# Designing a nanobody against an Aphanomyces astaci protein

The target is a core-binding (CB) domain-containing protein from Aphanomyces astaci, possibly just one domain of it. The site spans two helical stretches and their adjoining loops.

Target sequence: MAPATILQRQDTSLEDIIDSCLADSTKERYESGLRQIIKWIHVTGGTHLLKDDGTVDLRVFQYDNFVQFIVWVYQHTPVKVGTMSGYRAALRWYYKLEDVAMPVEYEI

Starting nanobody (VHH): EVQLVESGGGLVQPGGSLRLSCTTSTSLSDLSYVGWYRQAPGKQRELVASIFGDGDTNYADSMKGRFTISRDNARNTVFLEMNNLTTEDTAVYYCNAIRPLPSGGYDEYWGQGTQVTVSS

Predicted structure:
């Protein structure tokens, strides 16, 4: 009785658990990318690019700031090819989360 | 202007240890970032370790567990302790620092470097 009930719930919810873990992993990667941008802002003194709660202010943060961040990453970290696309994806997610239109410069 | 003076380099046998020092001419509280970089002959400069103004540290993956970055605010000095050294660690080691400006932007400083040679 109890073993069969448990197995049925586990079988049904296992795929939900796997999908939740994959979504959480993707969200964590995006959040990590945003934390690196915020760290760079503090290192370079660009705190005007932040809201009072310490998150990126998308009405002030422009594509030129993103390019400056990417240049800094390539100069100061051992990260490899694909770094720009990963950070762009994290910002695209954040624009969507904040309901702000993403500037067209990011598409080039 | 901030001056950075590296010291502690030299010749060491494989498996040995060294401690590098980067002494700054300003208070460490003025610096948002201090990083140790290295450049071996024929290779690009690479990050070894860094310490941020808030005390957070970062290490290149190949250095984790062997190298430790730390600071002594009283002496305006950032240290790199290097353990279990191999010949692949032979390089010139450079100190880098970033000072944010009140007006926005920042100044970036590099030391002249100190040679580390790992050889039997």
């Amino acid at each position: 009785m109890a073993p069969a009930t448990i197995l049925q719930r586990q079988d049904t919810s296992l795929e939900d658990i796997i999908d939740s873990c994959l979504a959480d992993s993707t969200k964590e990667r995006y959040e990590s990318g945003l934390r690196q941008i915020i760290k760079w802002i503090h290192v370079t003194g660009g705190t005007h690019l932040l809201k009072d709660d310490g998150t990126v202010d998308l009405r002030v943060f422009q594509y030129d700031n993103f390019v400056q961040f990417i240049v800094w990453v390539y100069q100061h970290t051992p990260v490899k090819v694909g770094t720009m696309s990963g950070y762009r994806a994290a910002l695209r997610w954040y624009y969507k989360l904040e309901d702000v239109a993403m500037p067209v410069e990011y598409e080039i | 202007e901030v001056q950075l003076v590296e010291s502690g380099g030299g010749l060491v046998q494989p498996g040995g240890s060294l401690r590098l020092s980067c002494t700054t001419s300003t208070s460490l509280s003025d610096l948002s970032y201090v990083g140790w970089y290295r450049q071996a002959p024929g290779k690009q400069r690479e990050l070894v370790a860094s310490i941020f103004g808030d005390g957070d540290t970062n290490y290149a993956d190949s250095m984790k567990g062997r190298f430790t970055i730390s600071r002594d605010n009283a002496r305006n000095t950032v240290f790199l302790e290097m353990n279990n050294l191999t010949t692949e660690d032979t390089a010139v080691y450079y100190c880098n620092a970033i000072r944010p400006l009140p007006s926005g932007g920042y100044d970036e400083y590099w030391g002249q470097g100190t040679q580390v040679t790992v050889s039997s």

Numbering is sequential along each chain, without an antibody scheme. Initially, binder S32, Y33, F52 and I98 gather around target V43, while binder D54 and D56 form salt bridges with target K39. Binder Y37 and E108 meet target H76, binder L47 lies against target T77 and P78, and binder Y106 rests on target T44.

Structures and outcomes alike are computed rather than measured, with each binding change reflecting how a structure prediction model rates the variant's interface. Each variant builds on the current lead, the best design so far, and all substitutions are in the binder.

## 1. S32T and L101G

What happens with S32T in CDR1 and L101G in CDR3?

Prediction: The modelled interface improves, and both substitutions carry forward. Like serine, T32 contacts target V43 and hydrogen-bonds to its backbone. L101 has no consistent target contact, whereas G101 makes a backbone-to-backbone hydrogen bond with target T44, perhaps because glycine bends more freely. Binder Y37 also gains a hydrogen bond to the target H76 backbone. This variant cannot apportion credit between the substitutions.

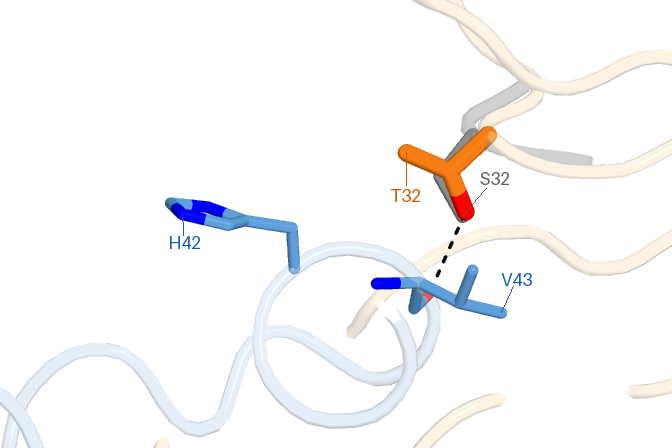
S32T beside target H42 and V43, with the old side chain gray, the new one orange and target residues blue. Here and below, any dashes link polar atoms that lie close in one sampled model; a bond that most other predictions lack is treated as absent in the text.

## 2. G105S

How does G105S in CDR3 affect the design?

Prediction: Predicted affinity rises, making this the current lead. Glycine and serine both merely graze target T44. Elsewhere, binder Y37 moves its hydrogen bond from the backbone of target H76 to that of Q75. These contacts do not clearly explain the gain.

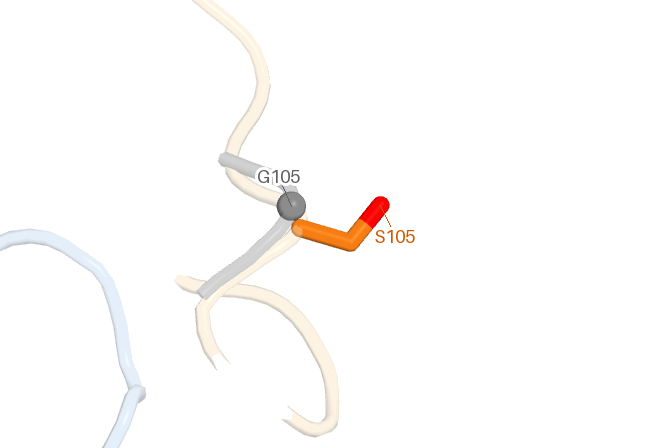
G105S, with no target residue close enough to draw.

## 3. S105N

What does S105N, exchanging a hydroxyl for an amide, do here?

Prediction: Predicted binding is improved, and N105 joins the current lead. Asparagine only brushes target T44, as serine does, so the contacts leave the benefit unexplained.

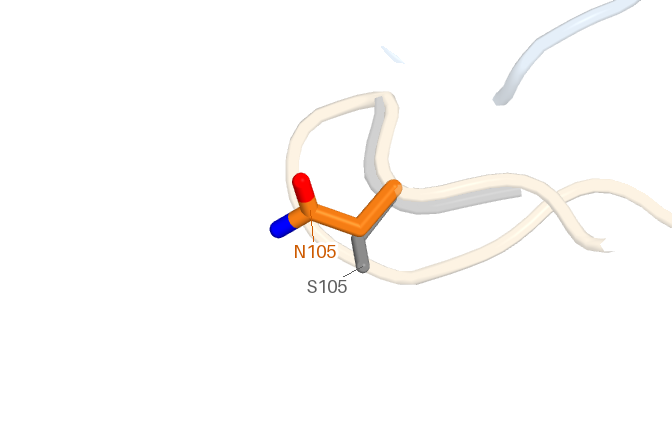
S105N, with no target residue near enough to show.

## 4. G101P and E108D

What follows from pairing G101P with E108D in CDR3?

Prediction: The modelled interface deteriorates sharply, and neither substitution is kept. Position 101 loses its backbone hydrogen bond with target T44 and only skims G45. The shorter acid at 108 loses its hydrogen bond to target H76, and binder I98 also stops packing against that histidine. Either substitution could be responsible.

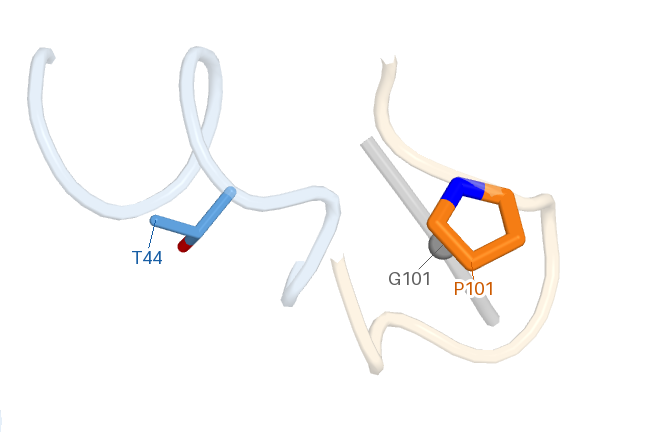
G101P beside target T44.

## 5. G101P

What does G101P do alone?

Prediction: Predicted affinity falls steeply, so glycine stays. The bond to target T44 disappears, along with binder I98's packing against target H76 and the backbone hydrogen bond between binder G104 and target G45. Proline restricts the backbone and lacks an amide hydrogen, which probably disrupts how this loop meets the target.

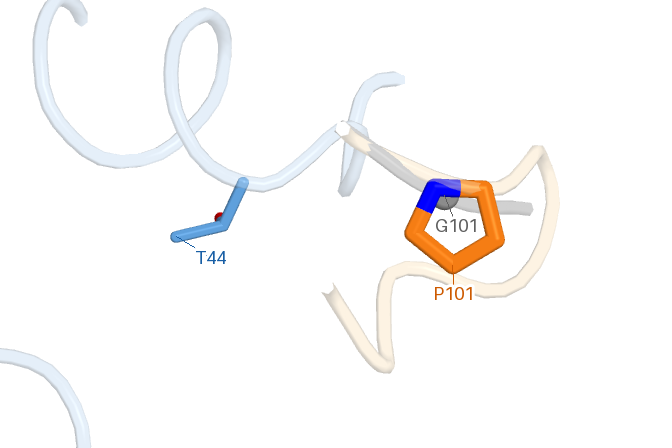
G101P as a single substitution, near target T44.

## 6. P100F

How does the design respond to P100F in CDR3?

Prediction: It is far less likely to bind, by the model, and proline is retained. P100 rests against target T44, but the variant cannot be placed reliably, so its contacts are unknown. Proline's compact ring may shape the loop where phenylalanine is too bulky.

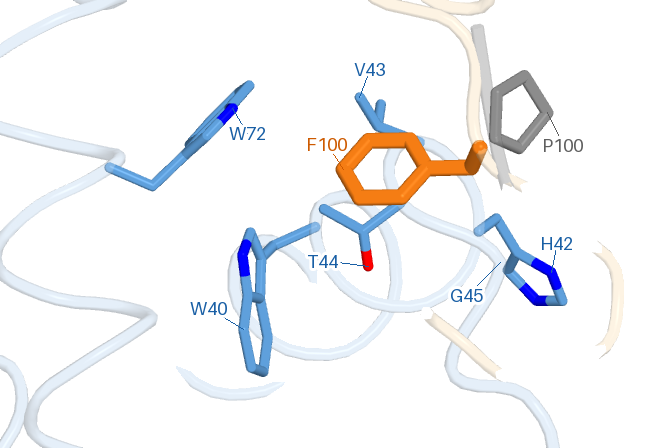
P100F overlaid on the current lead's pose, with target W40, H42, V43, T44, G45 and W72.

## 7. D56S

What is the effect of D56S in CDR2?

Prediction: Predicted binding is greatly reduced, so D56 remains. Aspartate forms a salt bridge with target K39, which neutral serine cannot do. Losing that charge pair is a plausible cause, although the model finds no dependable binding position for the variant.

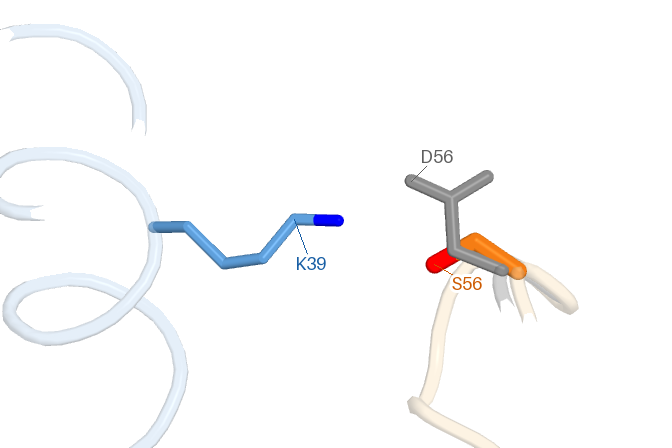
D56S superimposed on the current lead's pose, beside target K39.

## 8. N96Y

What happens when N96Y puts an aromatic ring at the base of CDR3?

Prediction: The substitution is predicted to weaken binding and is dropped. Asparagine hardly reaches target H76, while tyrosine packs against it and hydrogen-bonds to it. Binder Y37 also gains a bond to H76, but loses its bond to the target Q75 backbone. Packing is lost between binder Y33 and target H76, and between binder I98 and target W72. The new contacts seem to displace more useful ones.

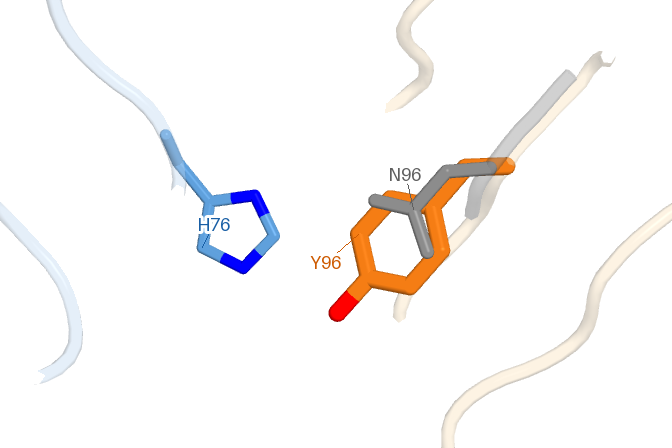
N96Y beside target H76.

## 9. G101Y and N105S

How do G101Y and N105S fare together in CDR3?

Prediction: The modelled interface deteriorates greatly, and the current lead stands. Y101 loses the backbone bond to target T44 and just grazes G45, while position 105 remains peripheral. Binder Y33 gains packing against target V43, but binder Y33 and Y37 lose their bonds to the target backbone, and binder L47 leaves target P78. N105S undoes an earlier gain, so tyrosine may not account for the whole loss.

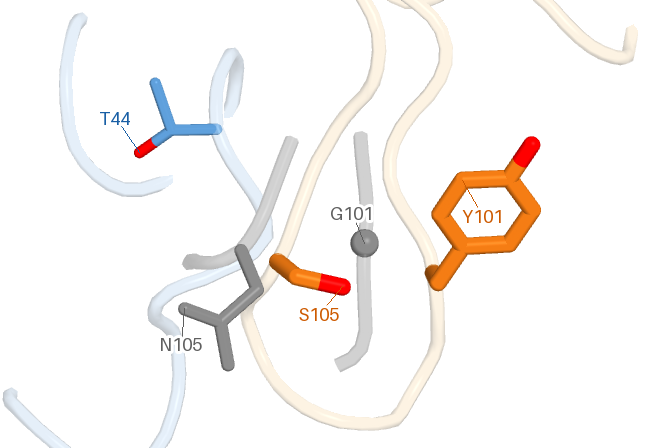
G101Y and N105S with target T44.

## 10. S103N

What does S103N in CDR3 do?

Prediction: Predicted binding is essentially unchanged, and serine stays. Both residues make only glancing contact with target G45, G46 and H48, suggesting that neither side chain contributes much.

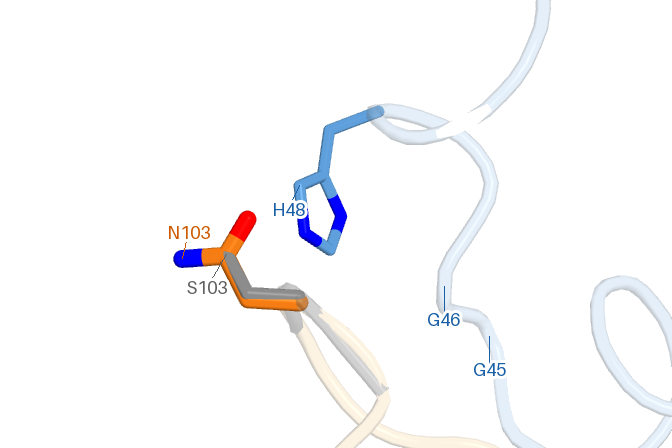
S103N near target G45, G46 and H48.

## 11. Y59F and G104R

What comes of combining Y59F in CDR2 with G104R in CDR3?

Prediction: Predicted affinity falls sharply, and both are discarded. Position 59 brushes target P78 either way. R104 lies against target W40, T44 and G46 and hydrogen-bonds to Q68, but gives up glycine's backbone bond with G45. Binder N58 and I98 also lose packing against target P78 and W72, respectively. Accommodating arginine may shift the binder, though its effect is not isolated.

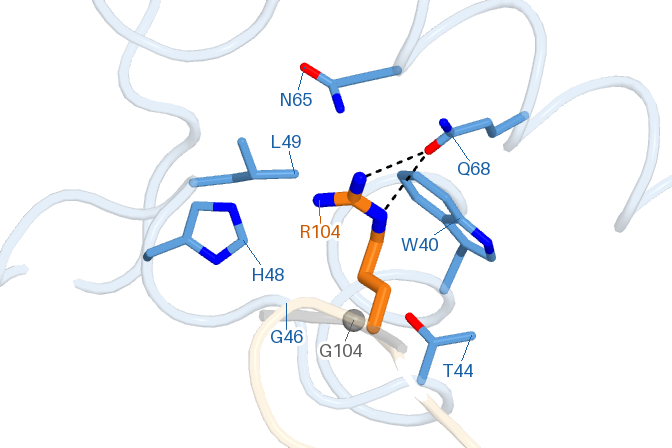
G104R among target W40, T44, G46, H48, L49, N65 and Q68.

## 12. S50D

How does S50D, adding a charge to CDR2, affect the design?

Prediction: The variant is much less likely to bind, by the model, and is set aside. Serine lightly touches target H76, while aspartate finds no stable target partner. Binder Y37 gains a bond to the H76 backbone, but binder N58 loses its packing against target P78. An unpaired charge near the interface may be costly because it must shed water.

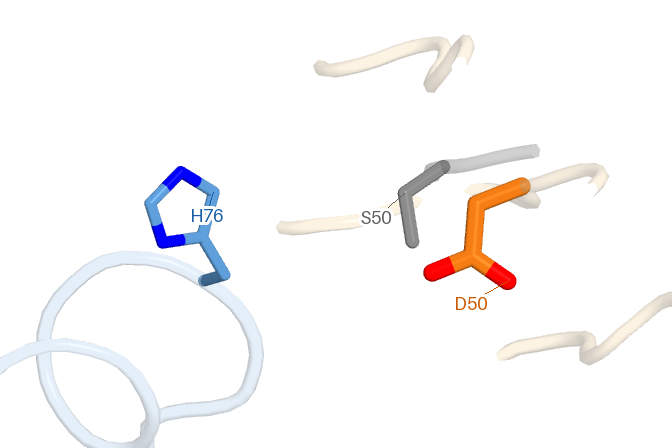
S50D beside target H76.

## 13. D54F

What happens with D54F in CDR2?

Prediction: Predicted binding is strongly reduced, so aspartate is kept. D54 forms a salt bridge with target K39, and phenylalanine has no charge to offer that lysine. This may explain the loss, but the variant's placement is too uncertain to assign contacts.

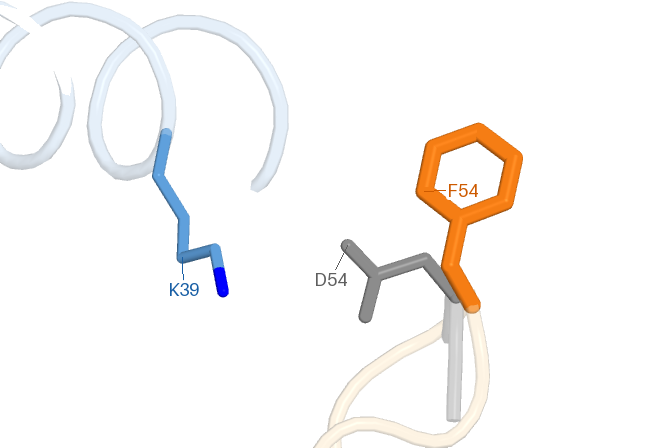
D54F overlaid on the current lead's pose, beside target K39.

## 14. D54E and S103V

What follows from D54E in CDR2 together with S103V in CDR3?

Prediction: The pair is predicted to weaken binding greatly and is not adopted. No trustworthy pose emerges. Glutamate keeps the charge but may be too long to pair well with target K39. Alternatively, branched valine may disturb the loop where serine skims target G45, G46 and H48. The two effects cannot be separated.

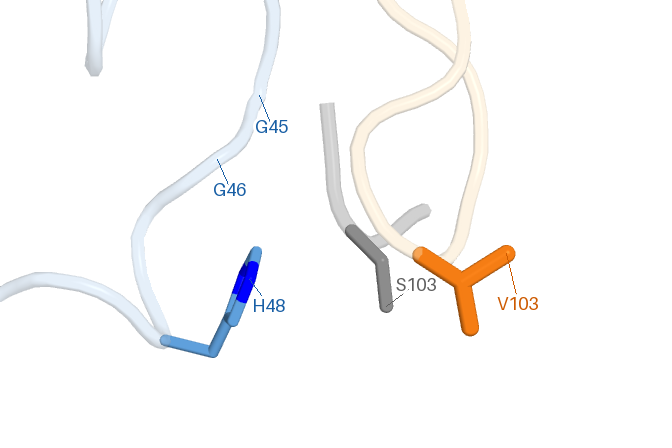
S103V superimposed on the current lead's pose, near target G45, G46 and H48.

## 15. T32S

What does T32S, restoring the starting residue in CDR1, do?

Prediction: Predicted affinity falls, so threonine stays. Both residues contact target V43 and hydrogen-bond to its backbone. Threonine's extra methyl group may give a snugger fit or steady the loop, though the contacts show no difference.

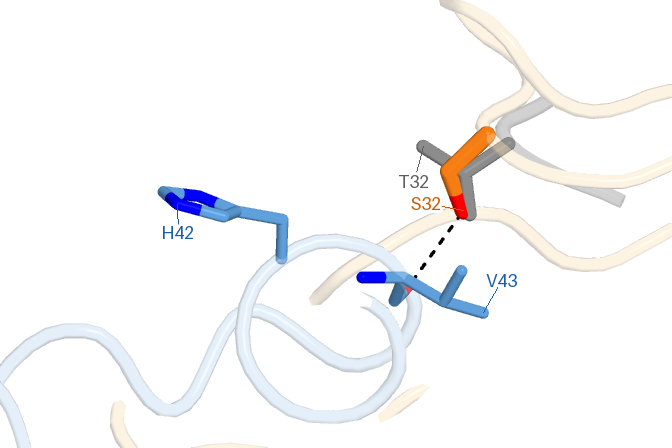
T32S beside target H42 and V43.

## 16. S103K

How does the design respond to S103K in CDR3?

Prediction: The modelled interface holds about level, and the current lead stands. Lysine's longer chain packs against target H48, which serine only grazes, but this extra contact brings no evident benefit.

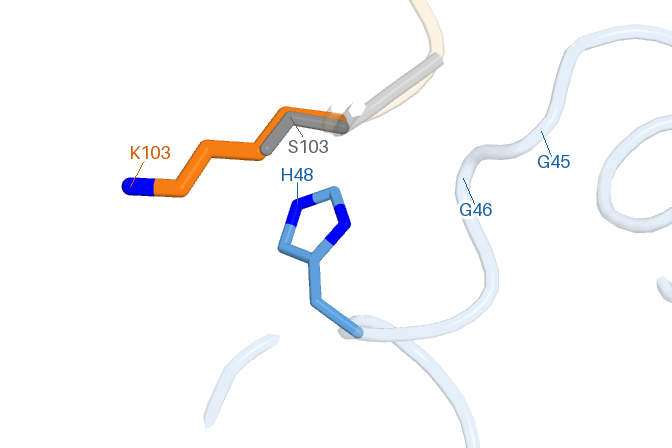
S103K near target G45, G46 and H48.

## 17. D56S and I98L

What is the effect of D56S in CDR2 combined with I98L in CDR3?

Prediction: Predicted affinity falls steeply, and neither substitution carries forward. In the current lead, D56 pairs with target K39, and I98 nestles against target V43, W72 and H76. The variant cannot be positioned reliably. Because D56S alone causes a large loss, leucine's effect remains unknown.

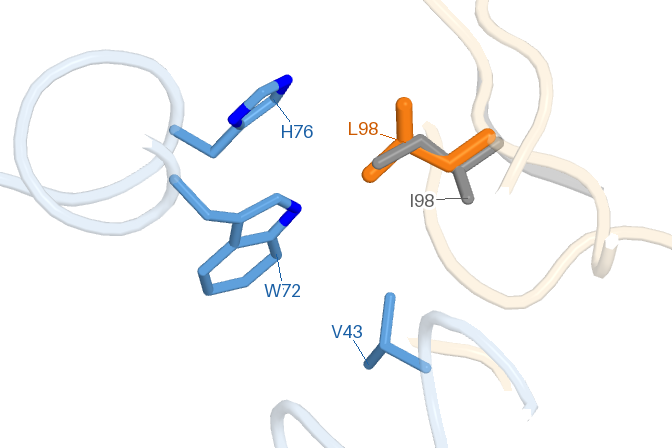
I98L overlaid on the current lead's pose, with target V43, W72 and H76.

## What the predictions favor

The best design is variant 3, which differs from the start by S32T, L101G and G105N. Its predicted binding is greatly improved, and its interface is modelled with confidence.

Final sequence: EVQLVESGGGLVQPGGSLRLSCTTSTSLSDLTYVGWYRQAPGKQRELVASIFGDGDTNYADSMKGRFTISRDNARNTVFLEMNNLTTEDTAVYYCNAIRPGPSGNYDEYWGQGTQVTVSS

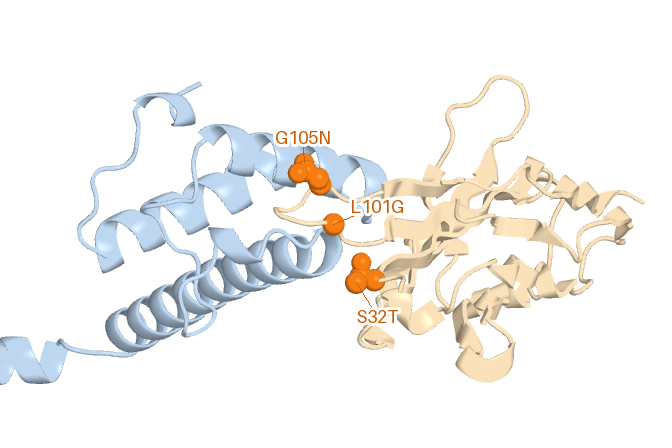
The final complex, with the target pale blue, the binder pale orange and side chains that differ from the start as orange spheres.

The predictions favor aromatic and aliphatic side chains over target V43, W72 and H76, supplied by binder Y33, F52, I98 and Y106, with threonine preferred to serine at 32. Binder L47 and N58 cover target P78, while binder Y37 and E108 hydrogen-bond to the target Q75 backbone and to H76, respectively. Target K39 is best served by aspartates at both 54 and 56.

Along target T44 and G45, the preference is for binder proline at 100 and glycines at 101 and 104, which pair backbone to backbone with the target. Asparagine fares best of the residues tried at 105, for unclear reasons, and 103 accepts serine, asparagine or lysine.

The predictions argue against removing either acid facing target K39, placing aspartate at binder position 50, or adding bulk at 96, 100, 101 and probably 104, even where a larger side chain makes new contacts.